# Mutating a minibinder against a nuclear transport factor 2 family protein

The target was a nuclear transport factor 2 family protein from Alphaproteobacteria.

Target sequence: MDKIHLAQFAEATAHNDPDTAFKHVSEHIVLHSPIFDDAFIGKAEVRRVIQAVKSIVDATARTGIAEGDDRVVVFNTITLGGVSAETAELIQVDADGLIDRITVMWRPLRALLEGQGRLAGLLGRDR

Starting binder sequence: SRLERLKRALEAQAKKRGVPIARIAKENGAVIITTPKGDNVQVGNKEDVPITDETLNRFVDTVQAGVDAEAAQ

Co-folded model of the target and the binder:
């Protein structure tokens, strides 16, 4: 599987460059939130969600990466509102190598609750 | 600028705590800290987050997490 778009997305994200990062994303991307039940669908909507999450996250460190044939899991530590979370992002690509699915996982529950409290209004979601 | 003050404060705090970094730079409105093995840690420049020992220590804890993860590899 061609992973050039994955690599360039990760690099641009690591440099706080969403314009470059989203060149590597499918128009049909689906994002599964660690907090909200329903998926976010489409490139513009997923970008809006990622920017909202960045607006509440104060610092992010890459802490690991696991690679599969058509996917990568990126591990981070993030800080928000005086709490820390460990995160995993499962990032998958389509046949053209463009990112078309992101599944985000956080722990512990306290960090999820802090994130929910800050994001619900920004994203227009209760749950 | 606030971004420059944040960068300098982070650099000083990391040094004070003995947390190793390879590079620190301002990029696209954030401070980017590069760990010895080349991973990036990103600290946002947010006006509602004061630059204090408390906040700087939380950010350096995040840098330390990245450094510690590299050492375990």
């Amino acid at each position: 599987m061609d992973k050039i778009h994955l690599a360039q997305f990760a690099e641009a994200t690591a440099h706080n460059d969403p314009d470059t990062a989203f060149k590597h994303v499918s128009e049909h991307i689906v994002l599964h939130s660690p907090i909200f039940d329903d998926a976010f669908i489409g490139k513009a909507e997923v970008r809006r969600v990622i920017q909202a999450v960045k607006s509440i996250v104060d610092a992010t460190a890459r802490t690991g990466i696991a690679e599969g044939d058509d996917r990568v899991v990126v591990f981070n530590t993030i800080t928000l509102g005086g709490v820390s979370a460990e995160t995993a992002e499962l990032i998958q690509v389509d046949a053209d190598g463009l990112i078309d699915r992101i599944t985000v996982m956080w722990r512990p529950l306290r960090a999820l609750l802090e994130g929910q409290g800050r994001l619900a209004g920004l994203l227009g979601r209760d749950r | 600028s606030r971004l420059e003050r944040l960068k300098r404060a982070l650099e000083a705090q990391a040094k004070k705590r003995g947390v190793p970094i390879a590079r620190i730079a301002k990029e696209n409105g954030a401070v980017i800290i590069t760990t010895p093995k080349g991973d990036n840690v990103q600290v946002g420049n947010k006006e509602d987050v004061p630059i204090t020992d408390e906040t700087l220590n939380r950010f350096v804890d995040t840098v330390q997490a990245g450094v510690d993860a590299e050492a375990a590899q």

All structures and binding changes described here were predicted by computation, and none was measured.

## 1. Phe59Tyr

Phe59Tyr, in the binder's second helix, left the modelled interaction about as strong as that of the starting design. Tyrosine still rested against target Asp58 and also reached target Ala59, but binder Lys46 lost its salt bridge to that aspartate. The gain and loss may have cancelled, and the mutation was not kept.

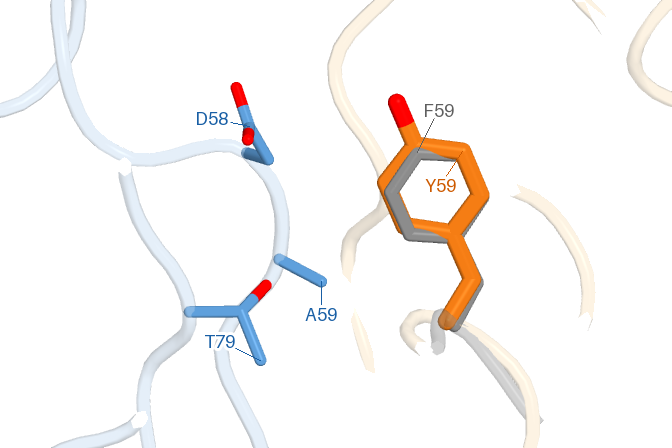
Phe59Tyr near target Asp58, Ala59 and Thr79, with the old side chain in gray, the new one in orange and target residues in blue. Dashes in these pictures mark polar contacts in a single prediction; some don't hold up in repeat predictions, and the text doesn't count them.

## 2. Asn40Leu

With Asn40Leu, in the binder's third strand, the modelled interaction got stronger. Asparagine had hydrogen-bonded to target His15. Leucine instead packed against target Ala14 and His15, and its backbone formed a hydrogen bond with the backbone of target Arg62. A nonpolar side chain seemed to suit this patch, perhaps helping the binder and target strands pair. This mutant became the best design so far.

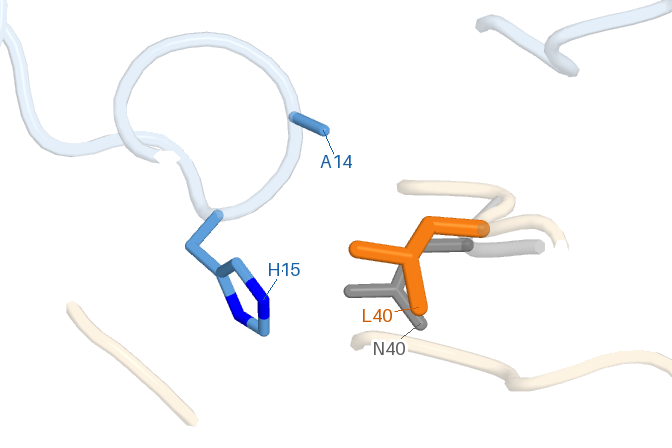
Asn40Leu beside target Ala14 and His15.

## 3. Asn28Val and Ala65Met

Combining Asn28Val, in a binder loop, with Ala65Met, in the second helix, made the modelled interaction much weaker. Binder Asn28 had hydrogen-bonded to target His15 and Asn16, while binder Ala65 had touched target Thr77. The mutant could not be placed reliably on the target. Valine lacks a hydrogen-bonding side chain and methionine needs more room than alanine, so either could have been responsible.

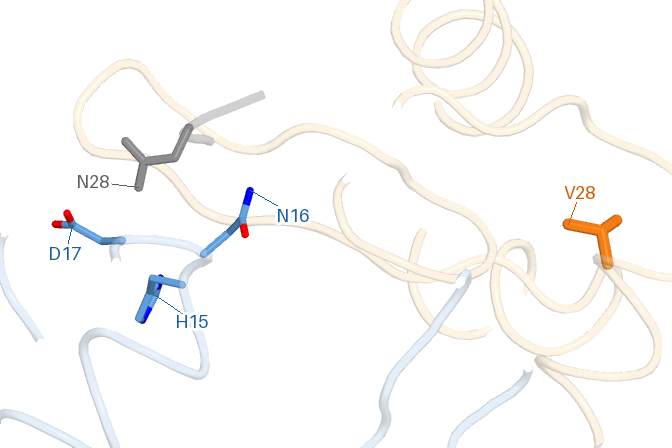
Asn28Val near target His15, Asn16 and Asp17, with the mutant overlaid on the earlier design's pose.

## 4. Asn28Asp and Thr62Ile

The modelled interaction weakened sharply when Asn28Asp was paired with Thr62Ile in the second helix. Aspartate kept the backbone hydrogen bond to target Asn16 but lost the bond to the backbone of target His15, plausibly because a carboxylate cannot donate one. Binder Ala30, Ile32 and Leu40 also lost packing nearby. Isoleucine retained threonine's contacts and added target Thr77 and Thr79. The two effects could not be separated.

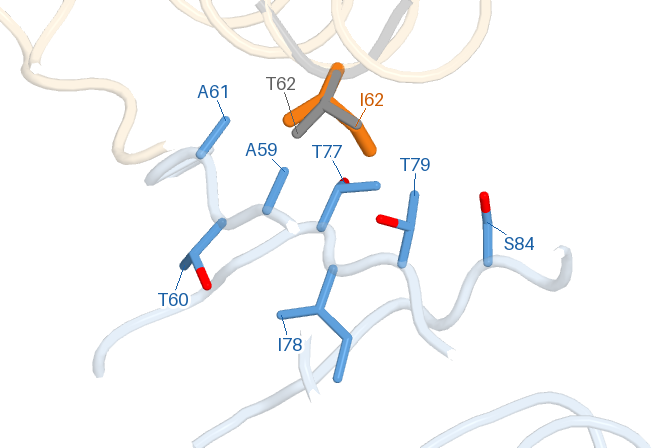
Thr62Ile among target Ala59, Thr60, Ala61, Thr77 and Thr79.

## 5. Thr62Leu

Thr62Leu alone weakened the modelled interaction. Threonine had lain across target Ala59, Thr60 and Ala61; leucine kept only the first and reached target Thr77 and Thr79. Along the same binder helix, Arg58, Ala65 and Ala69 lost their contacts, suggesting that the larger side chain propped the helix away from the target.

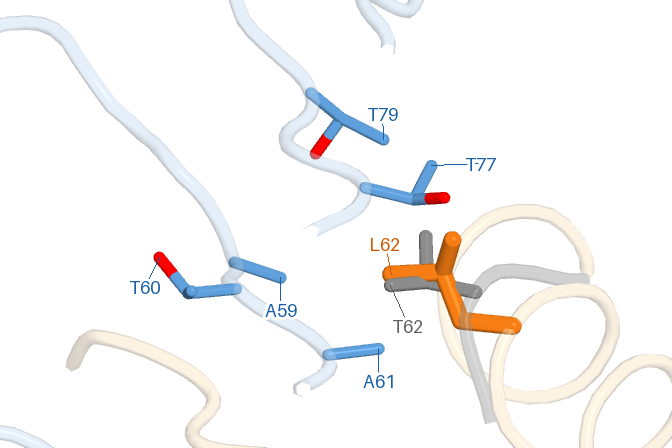
Thr62Leu with target Ala59, Thr60, Ala61, Thr77 and Thr79.

## 6. Asp39Asn

Asp39Asn, in the third strand, strengthened the modelled interaction. Aspartate had only grazed target Arg62, whereas asparagine hydrogen-bonded to its backbone. The amide supplied a donor at almost no change in size, a likely reason for the gain. The best design so far now carried Asp39Asn and Asn40Leu.

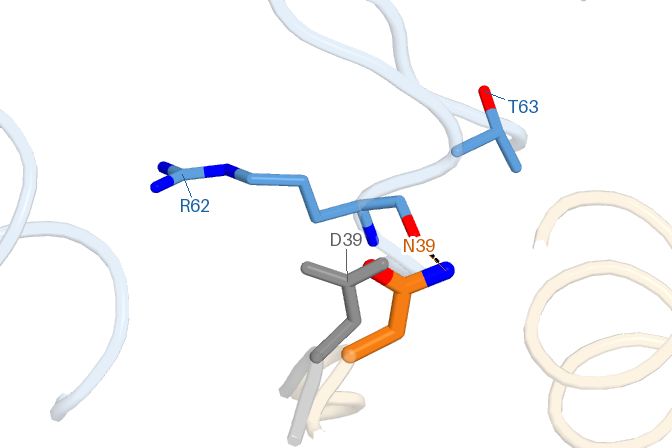
Asp39Asn next to target Arg62 and Thr63.

## 7. Thr62Leu and Gly66Asn

Two mutations in the second helix, Thr62Leu and Gly66Asn, gave a weaker modelled interaction. Asparagine added a hydrogen bond to the backbone of target Arg62, which glycine had hardly touched. Leucine, however, gave up packing with target Thr60 and a hydrogen bond that threonine made to target Thr79 in the best design so far. Binder Ala65 and Ala69 again lost their contacts.

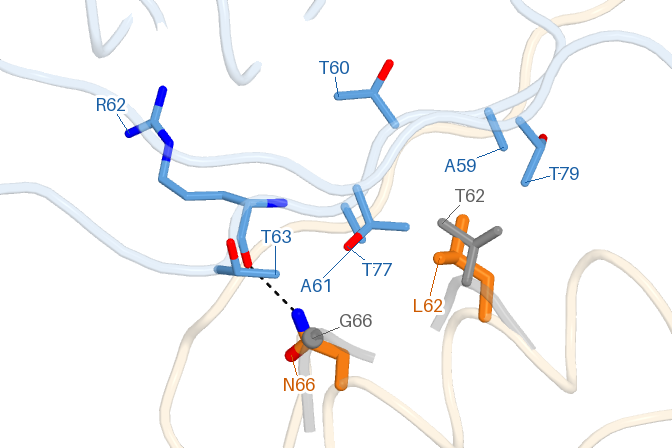
Thr62Leu and Gly66Asn facing target Ala59 through Thr63, Thr77 and Thr79.

## 8. Ala69Leu

After Ala69Leu, near the end of the second helix, the modelled interaction was far weaker. Alanine had sat against target Thr63, and leucine extended to target Arg62 and Gly64 as well. The added contacts did not explain the loss, although a closely fitting helix might have had little room for leucine.

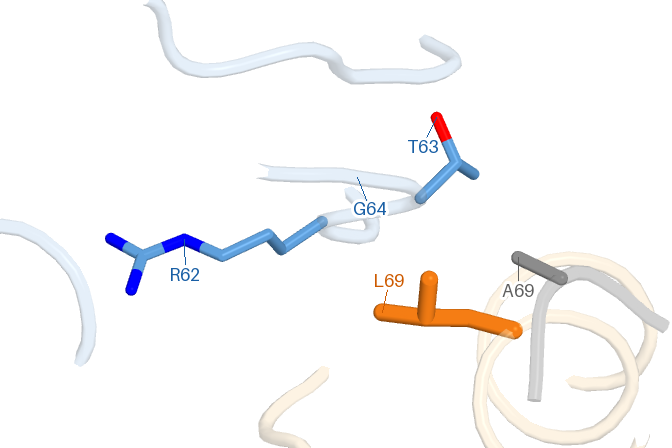
Ala69Leu beside target Arg62, Thr63 and Gly64.

## 9. Leu40Val

Leu40Val made little difference to the modelled interaction. Valine no longer reached target His15, but kept the packing with target Ala14 and the backbone pairing with target Arg62. Those shared contacts therefore seemed the more important ones at this strand position. Leucine was retained.

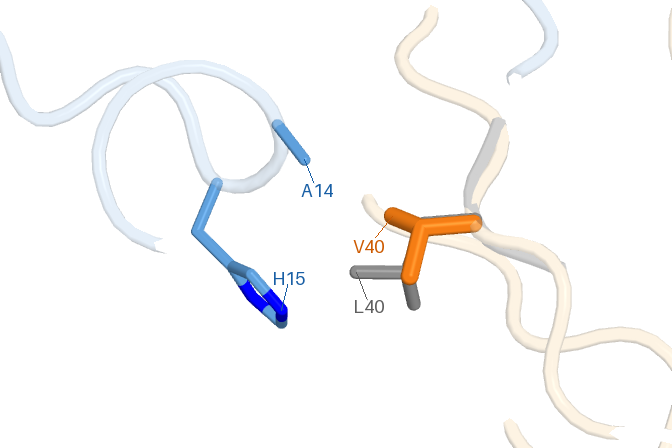
Leu40Val near target Ala14 and His15.

## 10. Phe59Ser

The modelled interaction held steady with Phe59Ser. The ring's contact with target Asp58 disappeared, and serine merely brushed target Ala59. Together with the tyrosine result, this suggested that an aromatic ring contributed little here. The best design so far stayed the same.

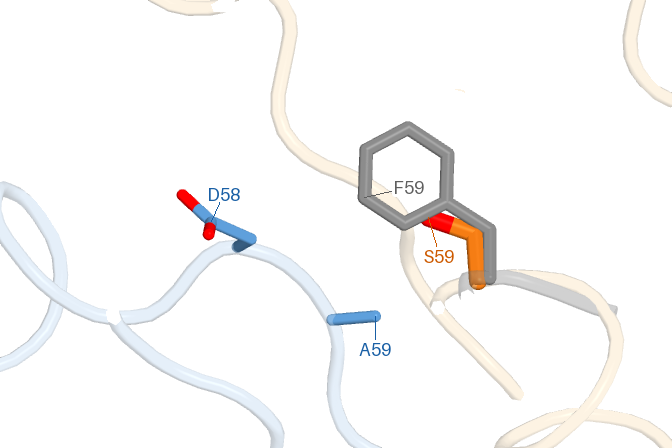
Phe59Ser with target Asp58 and Ala59.

## 11. Gly66Trp

Gly66Trp greatly weakened the modelled interaction. Glycine had made only glancing contact with target Ala61, Arg62 and Thr63, and the mutant yielded no trustworthy bound arrangement. The large indole probably could not fit between the binder helix and the target strand.

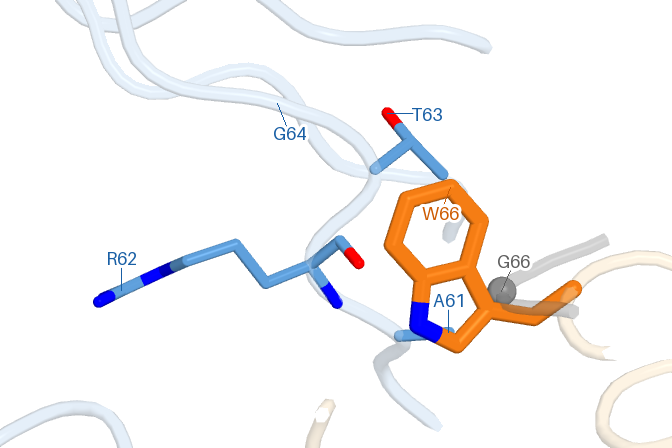
Gly66Trp opposite target Ala61, Arg62, Thr63 and Gly64.

## 12. Gly44Asn and Phe59His

Gly44Asn, in the loop after the third strand, and Phe59His together made the modelled interaction stronger. Asparagine preserved glycine's backbone pairing with target Asp58 and added a hydrogen bond to the backbone of target Val57. Histidine leaned on target Asp58 as phenylalanine had. Nearby hydrogen bonds to the target backbone shifted: binder Gln42 moved from target Thr13 and Ala14 to Asn16, and binder Lys46 from target Lys54 to Ile56.

The new loop bond was a plausible contributor, but neither mutation was tested alone. Both joined Asp39Asn and Asn40Leu in the best design so far.

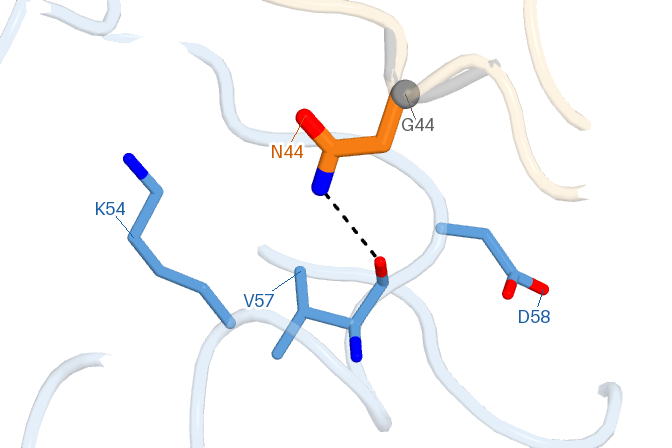
Gly44Asn near target Lys54, Val57 and Asp58.

## 13. Gly29Asp and Ala30Phe

A weaker modelled interaction followed Gly29Asp, in a loop, and Ala30Phe, in the second strand. Glycine had skimmed target Asn16, and aspartate found no lasting partner. Phenylalanine kept alanine's contact with target Asn16, but binder Asn28 and Ile32 lost their packing against target Asn16 and His15, respectively. The ring may have crowded its neighbors, or the loop may have needed glycine's flexibility.

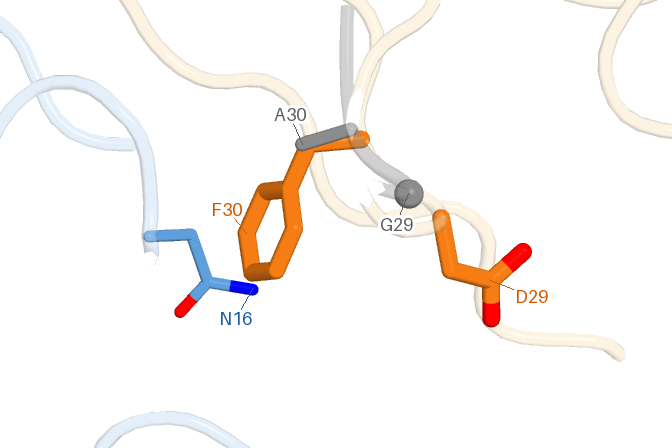
Gly29Asp and Ala30Phe beside target Asn16.

## 14. Ala30Gly

The modelled interaction got weaker with Ala30Gly. Removing the methyl group ended this residue's packing against target Asn16, and binder Gln42 switched its hydrogen bonding from that residue's backbone to those of target Thr13 and Ala14. Alanine apparently provided a useful small contact, and may also have steadied the strand better than glycine.

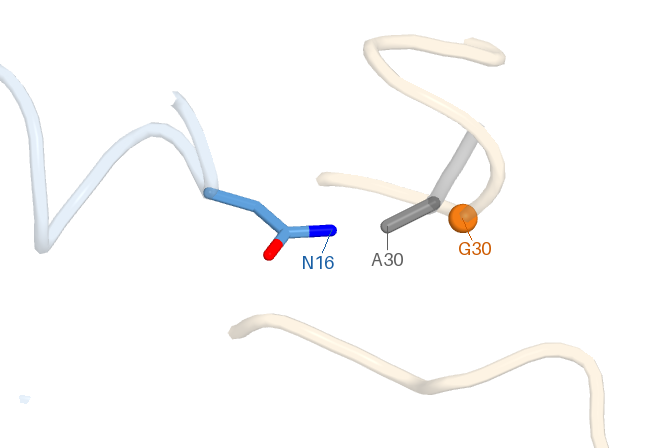
Ala30Gly next to target Asn16.

## 15. Val43Tyr

Val43Tyr, in the third strand, left the modelled interaction much weaker. Valine had scarcely met target Asp58 and Ala59. Tyrosine packed against the latter, while binder Thr62 lost contact with target Ala59 and Thr60, and hydrogen bonds from binder Gln42 and Asn44 rearranged. The ring seemed to gain its contact by displacing the helix.

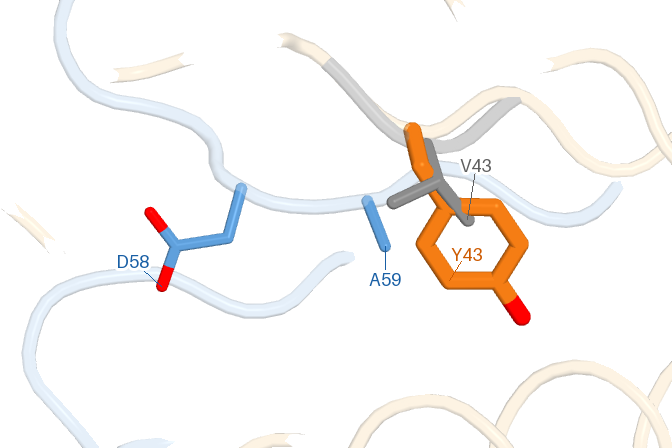
Val43Tyr near target Asp58 and Ala59.

## 16. Asn28Val and His59Phe

With Asn28Val and His59Phe, the modelled interaction became far weaker. Binder Asn28 had engaged target His15 and Asn16, and binder His59 had touched target Asp58, but the mutant's placement was too uncertain to assign contacts. Phenylalanine had been tolerated in earlier designs, so suspicion fell on losing the asparagine, though that change was never isolated.

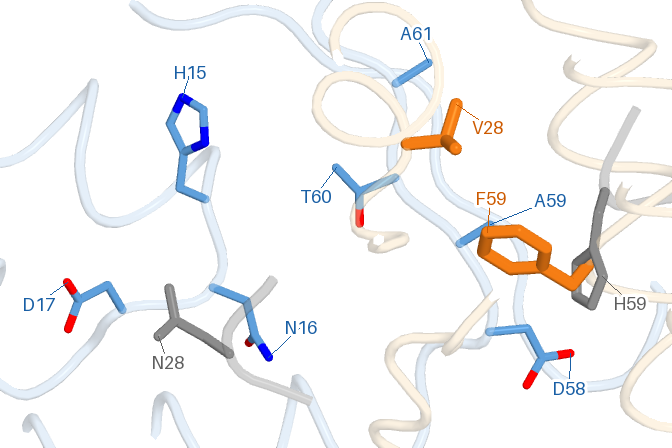
Asn28Val and His59Phe overlaid on the earlier design's pose, with target His15 through Asp17 and Asp58 through Ala61.

## 17. Thr62Leu

Repeated on the updated design, Thr62Leu again weakened the modelled interaction. Leucine traded target Thr60 for Thr77, and binder Ala65 and Ala69 lost their hold on target Thr77 and Thr63. Binder Lys46 also came near the similarly charged target Arg118. The recurring losses along the helix supported the idea that leucine fitted poorly.

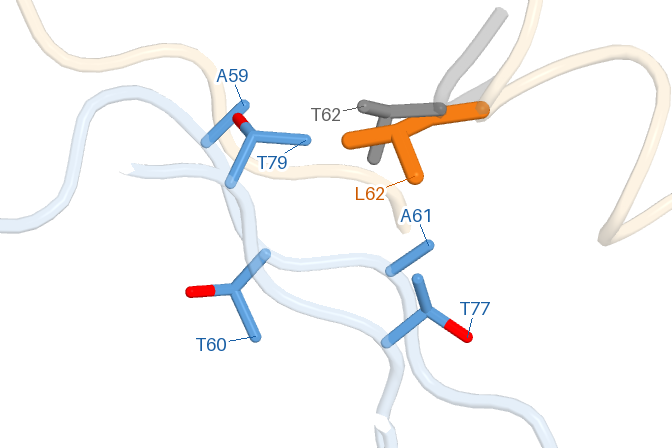
Thr62Leu amid target Ala59, Thr60, Ala61, Thr77 and Thr79.

## 18. Glu27Asp and Val41Ser

The modelled interaction lost strength with Glu27Asp in the first strand and Val41Ser in the third. The shorter aspartate did not keep glutamate's hydrogen bond to target His15. Serine still touched target Ala61, but offered less nonpolar surface than valine. Either change could have outweighed the new contacts made by binder Asn28, Asn39 and Gln42.

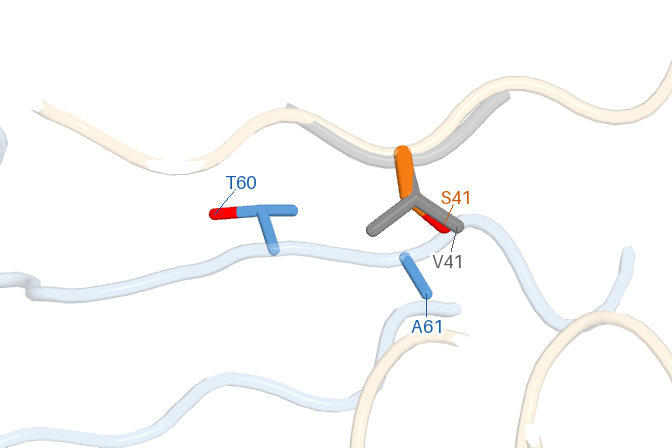
Val41Ser beside target Thr60 and Ala61.

## 19. Leu40Ile and Ala69Ile

Leu40Ile with Ala69Ile produced a much weaker modelled interaction. Both positions kept their target partners: Ala14, His15 and Arg62 for the first, and Thr63 for the second. Elsewhere, binder Asn39 and Gln42 lost hydrogen bonds to the backbones of target Arg62 and Asn16, and binder Thr62 left target Thr60. Given the Ala69Leu result, bulk at binder position 69 was the likelier cause, though Leu40Ile could not be excluded.

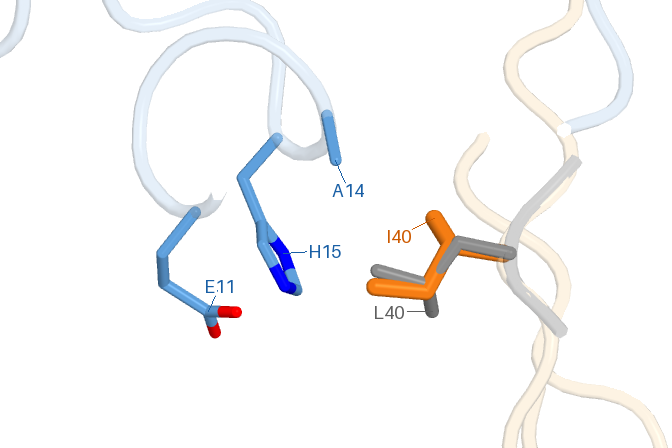
Leu40Ile near target Glu11, Ala14 and His15.

## The final design and what the predictions favored

The best design overall was mutant 12, carrying Asp39Asn, Asn40Leu, Gly44Asn and Phe59His. Its modelled interaction was far stronger than that of the starting design, and its interface was predicted with confidence.

Final binder sequence: SRLERLKRALEAQAKKRGVPIARIAKENGAVIITTPKGNLVQVNNKEDVPITDETLNRHVDTVQAGVDAEAAQ

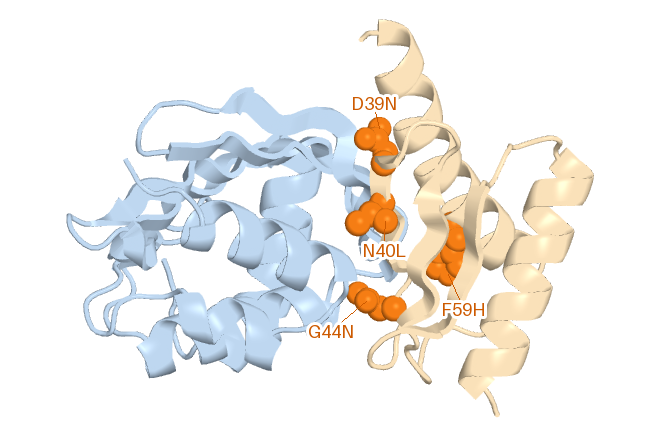
The final complex, with the target in pale blue, the binder in pale orange and side chains that differ from the start as orange spheres.

The predictions favored a binder whose backbone at positions 40, 42 and 44 paired with target Arg62, Thr60 and Asp58. Along that stretch, they preferred a hydrogen-bond donor, asparagine, at 39 and a nonpolar leucine or valine at 40. Binder Asn44 was favored in combination with His59, although position 59 otherwise tolerated varied side chains. Binder Val41 covered target Ala61, and binder Lys46 formed a salt bridge with target Asp58.

Around target His15 and Asn16, the favored binder kept hydrogen bonds from Glu27 and Asn28 and packing from Ala30 and Ile32. Every mutant replacing binder Asn28 was predicted to bind much more weakly, though each carried a second mutation.

On the binder helix, the predictions favored small residues facing the target: Thr62, Ala65, Gly66 and Ala69. They argued against glycine at binder position 30, tyrosine at 43 and bulky side chains at 62, 66 and 69, where added contacts often came with losses elsewhere in the interface.